User: A cysteine from a Cys-x-x-Cys motif lies in the antibody site on this glutaredoxin family protein from Fundidesulfovibrio.

The target: MSKSVKVYALSTCIHCKHCKEYLDQRGQEYDCVYVDRLAGEERNQVLSEIRKVNPGLSFPTVLVDSTVIIGFNKEELDKALEA

The starting Fv: VH: EVQLVESGGGLVQPGGSLRLSCAASGFTLRDYQIHWVRQAPGKGLEWVASIILLFDLTYYADSVKGRFTISADTSKNTAYLQMNSLRAEDTAVYYCARTDLYSSENYGFYWGQGTLVTVSS VL: DIQMTQSPSSLSASVGDRVTITCRASQSFSYLFAWYQQKPGKAPKLLIYSASTLQSGVPSRFSGSRSGTDFTLTISSLQPEDFATYYCQQLWFGEVTFGQGTKVEIK

In silico complex, binder last:
Amino acid sequence: MSKSVKVYALSTCIHCKHCKEYLDQRGQEYDCVYVDRLAGEERNQVLSEIRKVNPGLSFPTVLVDSTVIIGFNKEELDKALEA
Amino acid sequence: EVQLVESGGGLVQPGGSLRLSCAASGFTLRDYQIHWVRQAPGKGLEWVASIILLFDLTYYADSVKGRFTISADTSKNTAYLQMNSLRAEDTAVYYCARTDLYSSENYGFYWGQGTLVTVSS
Amino acid sequence: DIQMTQSPSSLSASVGDRVTITCRASQSFSYLFAWYQQKPGKAPKLLIYSASTLQSGVPSRFSGSRSGTDFTLTISSLQPEDFATYYCQQLWFGEVTFGQGTKVEIK
């Protein structure tokens, strides 16, 4: 069973870029949402989603199924992807 | 070098207005959360307002809602606190502070040195 | 939303004493929790971030921990320069809560 992976990112964030590169290198499929490219109600809805799992509002915020990983944390990503 | 320099404090009468500035250098204001925190003489720290410019989000303490407005001018790399309908209890040192918007896992405040506001007849 | 109760409000101690300050948070994320030291006429100084991580340049006699809803700042052996006021803090999506402060005075 493949993992559901979602990355909340900023288009200007170097840690977000490194996170995506690592997922690509690993061959992991993921959805990436560039929050800074959103506007209006869509952005407000996405920010509301992020608030529920990362009230610090930092980027990247990564969801692997129901597991929340704050920042680019290779060790936590590996654990969540392999669980 | 990273600096936050507050200015615009002074003596003002009750019901008056004052605008504080927080000039940032060594970093881009837009990439951070910016906070105003005040401290009345002999009292503790009280959060006042915050802004996240990237998302046009502002937050206010209940004690200042409707009277104070936080804003910023990215071309001047400066945040502002507009204070209207000032009261004696607004007398305090006002600090500007920042928190990193990108994940550094250090969400601690980097503080300016403060500016004194005195509201008195 | 987040309510924080810091205790004690003040304490008297001697150089060399172990000092413990507690902050109880109604909701908590350790990574958003910090401790600050403030001396009269100065801006607050960050001591501990993420509940237990020591800020660079802060002496190792300072430590932070969490047990359930209680966050604790400990000074293992109080020094003359540690007489100050200490604040806990939590950040929550742009909103900030500080504890009421603990004044540490010389006995």

Numbering runs sequentially along each chain. How should I read the results?

Expert: The structures and binding effects may be plausible, but all are computed, not measured. Each mutant is compared with the incumbent, the best design so far.

User: What do heavy-chain T99N and S103Y do? Thr99 has no steady target contact, and Ser103 grazes target His15 and Ser58.

Expert: They are predicted to boost binding and are kept. Tyr103 packs against target His15, plausibly because a ring reaches farther than serine, while Asn99 makes no contact. Light-chain Glu95 also gains a salt bridge to target Arg51.

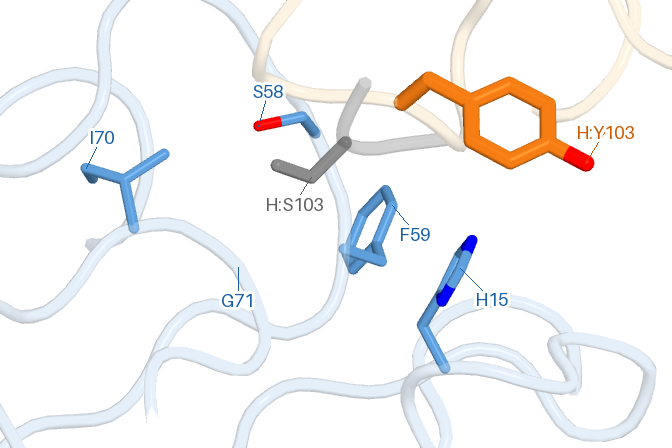
Heavy-chain S103Y near target His15 and Ser58, with the old side chain gray, the new orange and the target blue. Only one of the repeated predictions is pictured each time, with dashes for its possible hydrogen bonds; the text goes by what most predictions agree on, which may be fewer bonds.

User: And heavy-chain Y102S with S104G? Tyr102 lies against target Leu10 and Cys13 and hydrogen-bonds to Thr12; Ser104 brushes target Ser58, Ile70 and Gly71.

Expert: This mutant is a poorer predicted binder. Neither new residue holds a contact, and heavy-chain Leu101 leaves target Leu57. Shrinking two nearby residues together may loosen CDR-H3.

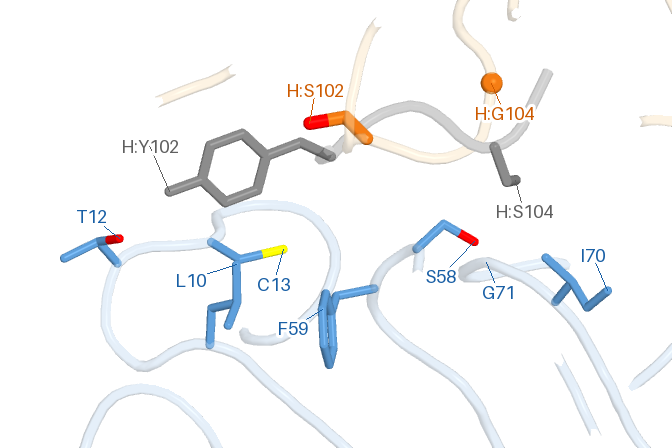
Heavy-chain Y102S and S104G beside target Leu10, Thr12, Cys13 and Ser58.

User: What about heavy-chain I52V and F55I? Ile52 touches target Leu57, and Phe55 sits among target Leu10, Val35, Leu47, Leu57 and Phe59.

Expert: The predicted effect is strongly negative. Val52 loses contact and Ile55 meets only target Asp36. A shorter, branched side chain probably cannot fill that hydrophobic patch as the ring does.

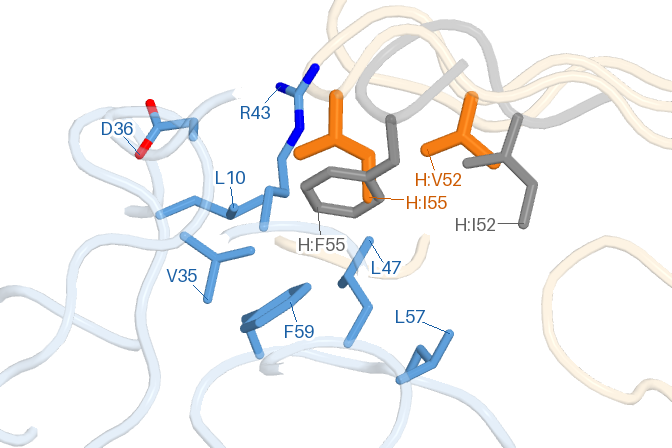
Heavy-chain F55I and I52V by target Leu10, Val35, Asp36, Leu47 and Leu57.

User: Take heavy-chain E105P and F109Y with light-chain W92L. Only Trp92 has a steady contact, on target Pro55.

Expert: The mutant is less likely to bind, by the model. Leu92 still touches the proline, but heavy-chain Leu101 loses target Leu57, and heavy-chain Tyr107 loses target Gly56 and its bond to Ser58. CDR-H3 may be shifting.

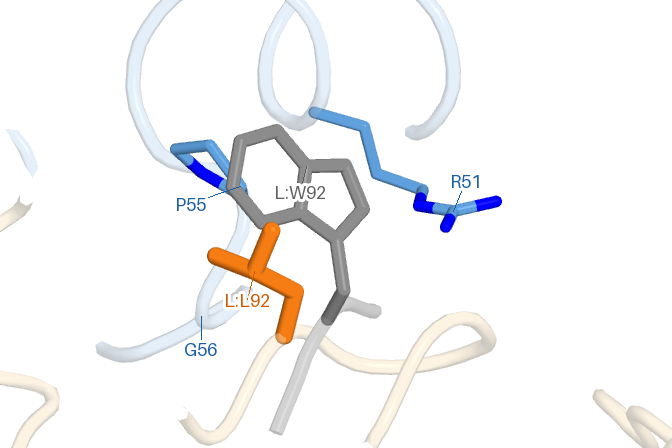
Light-chain W92L next to target Arg51, Pro55 and Gly56.

User: Suppose heavy-chain Y102S comes with light-chain L32T. Tyr102 contacts target Leu10, Thr12 and Cys13, and Leu32 covers target Pro55 and Gly56.

Expert: This pair is predicted to strengthen binding, giving a new incumbent. Both new residues only skim the target, but heavy-chain Leu101 gains a backbone hydrogen bond with target Phe59, and heavy-chain Tyr103's backbone bonds to target His15. Smaller side chains may let CDR-H3 settle, although the Glu95 salt bridge goes. Evidently the effect of Y102S depends on its company.

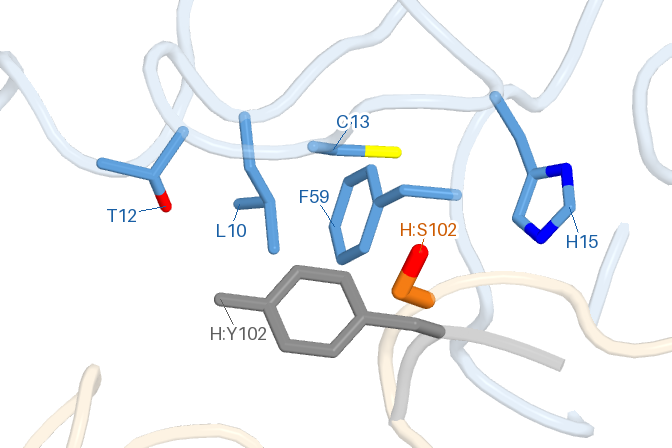
Heavy-chain Y102S near target Leu10, Thr12, Cys13 and His15.

User: How about heavy-chain F55S and light-chain F93L? Phe55 fills its hydrophobic patch, and Phe93 rests on target Leu47, Ile50, Arg51, Pro55 and Leu57.

Expert: They are predicted to diminish binding greatly. No reliable complex emerges, possibly because both broadly packed rings disappear at once.

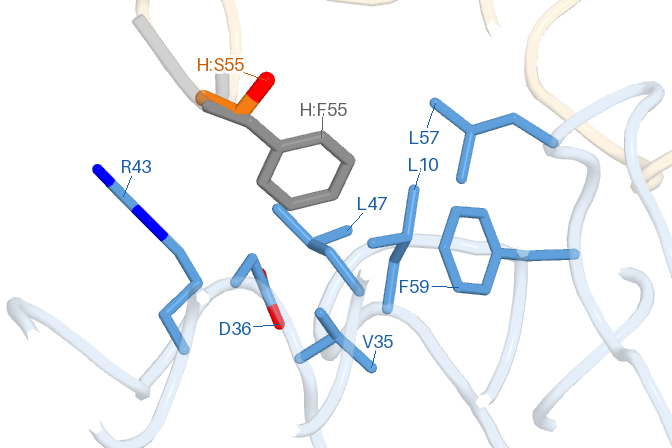
Heavy-chain F55S, overlaid on the incumbent's pose, by target Leu10, Val35, Leu47 and Phe59.

User: And heavy-chain Y103L with light-chain F93S? Tyr103 now packs on target Ile70 and Gly71, with backbone bonds to His15 and Phe59; Phe93 sits as before.

Expert: That makes a far poorer predicted binder. Leu103 barely reaches the target, and Ser93 retains only a backbone bond with target Pro55. Backbone bonding apparently cannot make up for the lost aromatic surface.

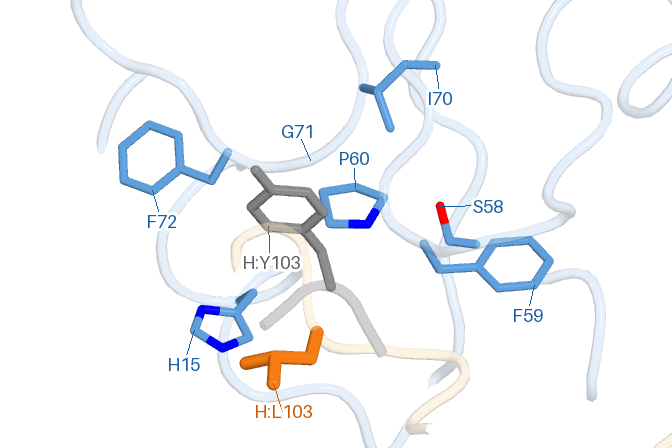
Heavy-chain Y103L near target His15, Phe59, Ile70 and Gly71.

User: What of heavy-chain L57Y and Y107N? The antibody's Leu57 grazes target Leu47, and Tyr107 grazes target Ser58 and Ile70.

Expert: These are predicted to weaken binding sharply. Tyr57 does touch target Leu47 and bond to Asn44, but Asn107 makes no contact, and heavy-chain Gln33 loses its bond to the backbone of target Gly56. New contacts at the rim may cost better ones nearer the center.

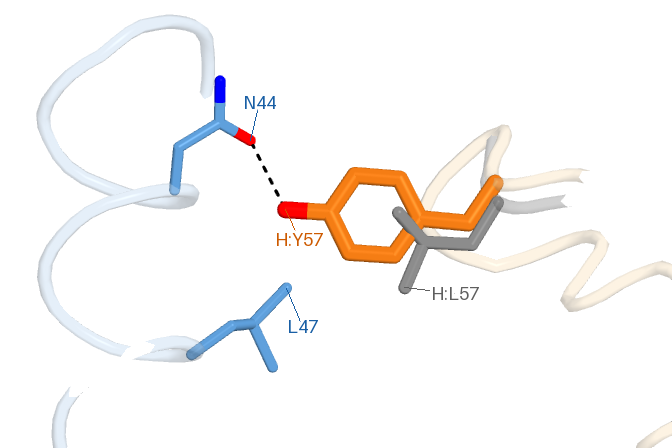
Heavy-chain L57Y beside target Asn44 and Leu47.

User: Consider heavy-chain L101I and Y103D with light-chain F29D. Leu101 touches target Leu57 and bonds to Phe59, Tyr103 lies on target Ile70 and Gly71, and Phe29 on target Asn54, Pro55 and Ile70.

Expert: The predicted effect is negative. Ile101 keeps only the backbone bond, Asp103 loses contact and Asp29 just brushes the proline. Short, charged side chains likely suit these largely nonpolar surfaces badly.

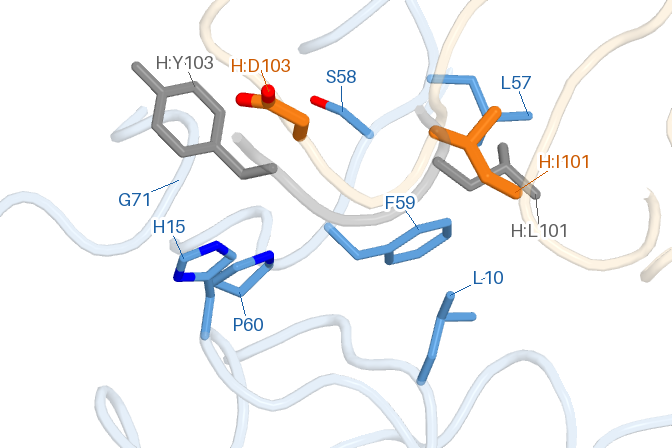
Heavy-chain Y103D and L101I near target His15, Leu57, Phe59 and Gly71.

User: And heavy-chain S104G and E105P with light-chain F33L? Ser104 brushes target His15; the others have no steady contact.

Expert: This mutant is more likely to bind, by the model, and becomes the incumbent. Gly104 and Pro105 only graze target His15, Leu33 makes no contact, and heavy-chain Tyr103 loses its bond to that histidine. Contacts do not explain the gain; glycine and proline might favor a useful loop shape.

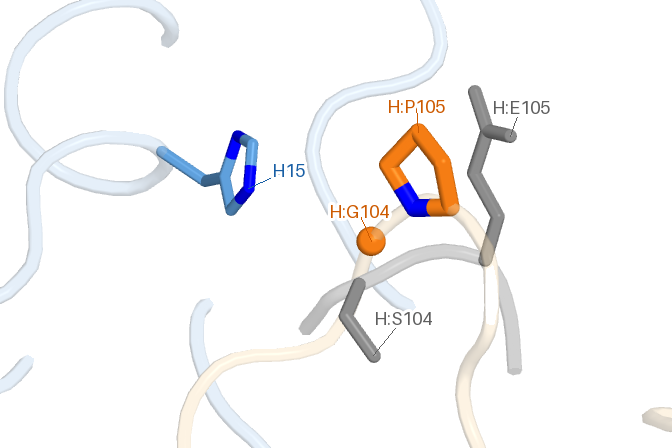
Heavy-chain S104G and E105P beside target His15.

User: What happens with heavy-chain F109Y plus light-chain S30P and W92L? Of these, only Trp92 touches the target, at Pro55.

Expert: Predicted binding is greatly diminished. Leu92 keeps that contact, but light-chain Phe93 loses its packing on target Arg51 and Pro55, suggesting a disturbed CDR-L3.

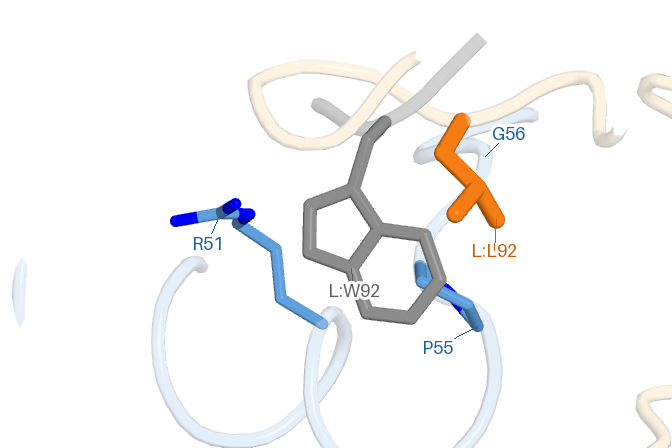
Light-chain W92L by target Arg51, Pro55 and Gly56.

User: How do heavy-chain I52V, L54Y and S102D fare? Leu54 touches target Leu10 and Asp36 and bonds through its backbone to Arg43. Ile52 skims target Leu57, and Ser102 target Cys13, His15 and Phe59.

Expert: The mutant is much less likely to bind, by the model. Without a trustworthy pose, no contact can be blamed.

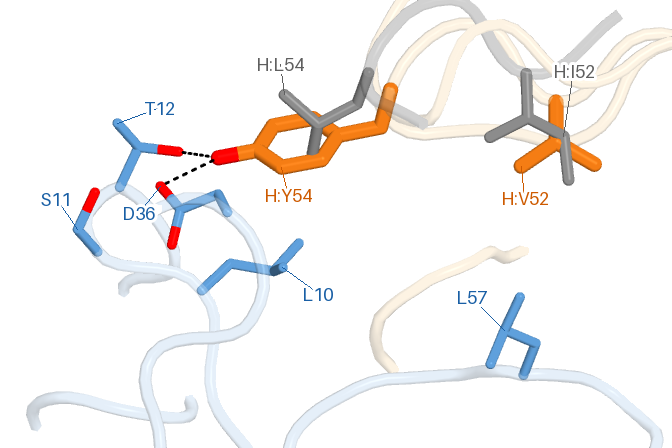
Heavy-chain L54Y and I52V, overlaid on the incumbent's pose, near target Leu10, Asp36 and Leu57.

User: And heavy-chain L54Y and D56T with light-chain F93W? Asp56 forms a salt bridge with target Arg43, while Leu54 and Phe93 sit as described.

Expert: The predicted effect is large and negative. Trp93 preserves the phenylalanine's contacts and Tyr54 adds a bond to target Thr12, but both the salt bridge and position 54's backbone bond to target Arg43 vanish. Leaving that arginine with fewer partners is a plausible cause.

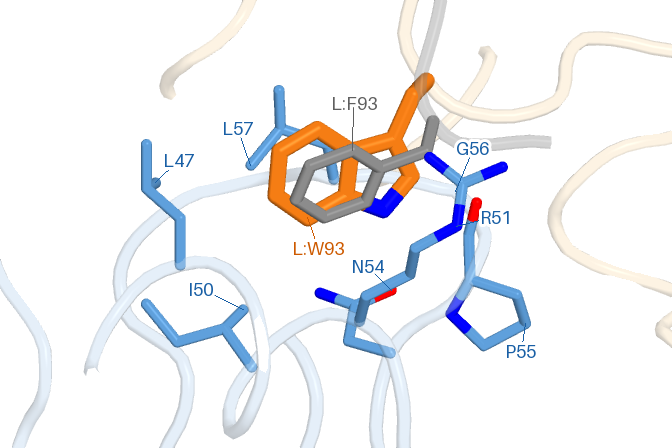
Light-chain F93W among target Leu47, Ile50, Arg51, Pro55 and Leu57.

User: What about heavy-chain F55L with light-chain L91N and E95I? Phe55 occupies its patch, Leu91 packs on target Gly56, and Glu95 grazes target Arg51.

Expert: They are predicted to weaken binding. Leu55 holds target Val35, Leu57 and Phe59 but misses Leu10 and Leu47, so leucine seems only a partial stand-in. Asn91 barely makes contact, Ile95 makes none, and the salt bridge to target Arg43 breaks.

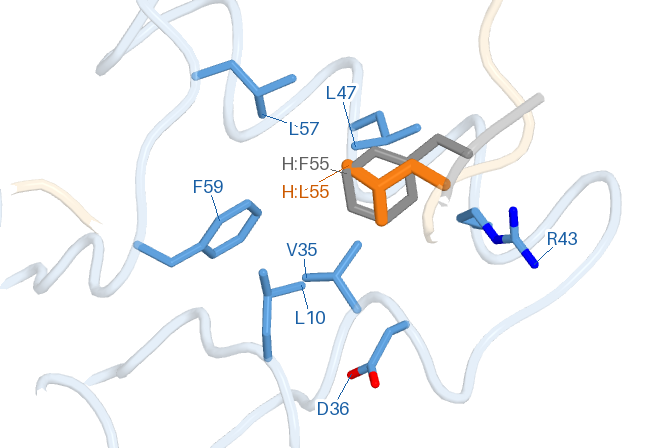
Heavy-chain F55L among target Leu10, Val35, Arg43, Leu57 and Phe59.

User: And light-chain S30P and W92L alone? Ser30 has no steady contact, and Trp92 lies on target Pro55.

Expert: This is a much poorer predicted binder, so the earlier drop does not require heavy-chain F109Y. Leu92 touches target Pro55, yet light-chain Phe93 again stops packing there. The tryptophan may brace its neighbor, though Pro30 could share the blame.

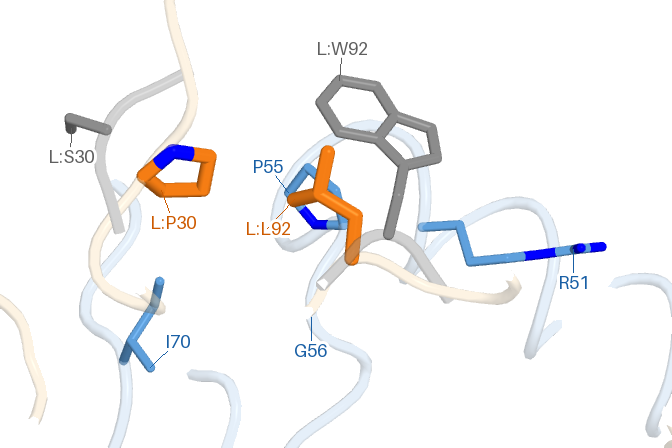
Light-chain W92L and S30P near target Arg51, Pro55 and Ile70.

User: What do heavy-chain F55R and Y103H do? Phe55 sits in its patch, and Tyr103 covers target Ile70 and Gly71.

Expert: They are predicted to diminish binding severely, leaving no dependable pose. Arginine would put a positive charge in a hydrophobic patch beside target Arg43, which is probably unfavorable.

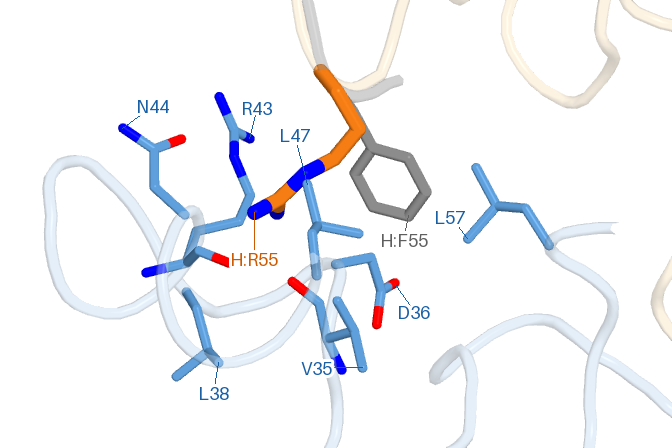
Heavy-chain F55R, overlaid on the incumbent's pose, near target Val35, Arg43, Leu47 and Leu57.

User: And heavy-chain P105A with light-chain Y31I? Pro105 brushes target His15, and Tyr31 packs on target Ile70.

Expert: The mutant is less likely to bind, by the model. Ile31 still packs on target Ile70 and Ala105 grazes it, while heavy-chain Ser102 and Gly104 gain contacts. These changes leave the decline unexplained.

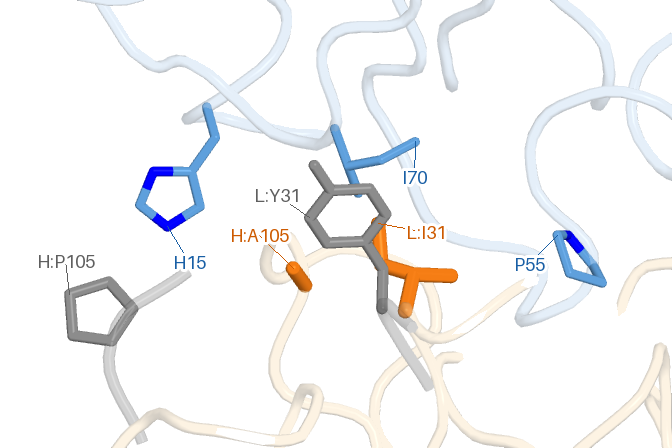
Light-chain Y31I and heavy-chain P105A near target His15, Pro55 and Ile70.

User: Which design is best overall, and what does this target want?

Expert: The incumbent, carrying heavy-chain T99N, Y102S, S103Y, S104G and E105P with light-chain L32T and F33L, is a far better predicted binder than the start, with a confidently modelled interface.

Its sequence: VH: EVQLVESGGGLVQPGGSLRLSCAASGFTLRDYQIHWVRQAPGKGLEWVASIILLFDLTYYADSVKGRFTISADTSKNTAYLQMNSLRAEDTAVYYCARNDLSYGPNYGFYWGQGTLVTVSS VL: DIQMTQSPSSLSASVGDRVTITCRASQSFSYTLAWYQQKPGKAPKLLIYSASTLQSGVPSRFSGSRSGTDFTLTISSLQPEDFATYYCQQLWFGEVTFGQGTKVEIK

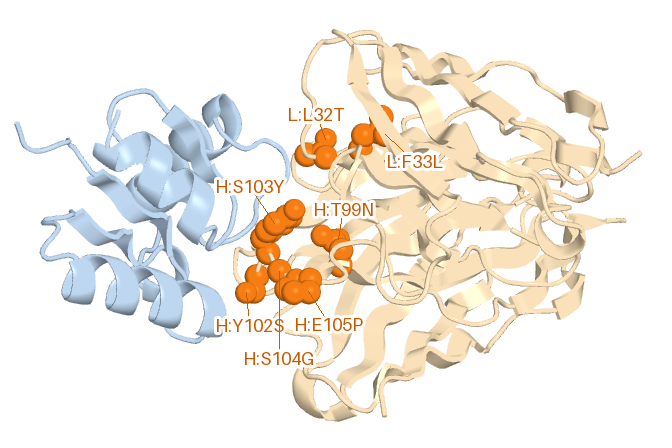
The final complex, with the target pale blue, the antibody pale orange and side chains changed from the start as orange spheres.

Substitutions always come in groups here, so single-position lessons are inferences. The predictions favor two phenylalanines flanking target Leu47 and Leu57: heavy-chain Phe55, extending to target Leu10, Val35 and Phe59, and light-chain Phe93, extending to target Ile50, Arg51 and Pro55. They favor acidic heavy-chain Asp56 against target Arg43, with heavy-chain Leu54 alongside, and light-chain Trp92 on target Pro55.

In CDR-H3, they favor Tyr103 over target Ile70 and Gly71, backbone bonds from Leu101 and Tyr103 to target Phe59, and compact neighbors in Ser102, Gly104 and Pro105. They argue against shrinking or charging the rings at heavy-chain 55 and 103 and light-chain 93, giving up the Arg43 salt bridge, or adding rim contacts at the expense of heavy-chain Gln33's bond to target Gly56.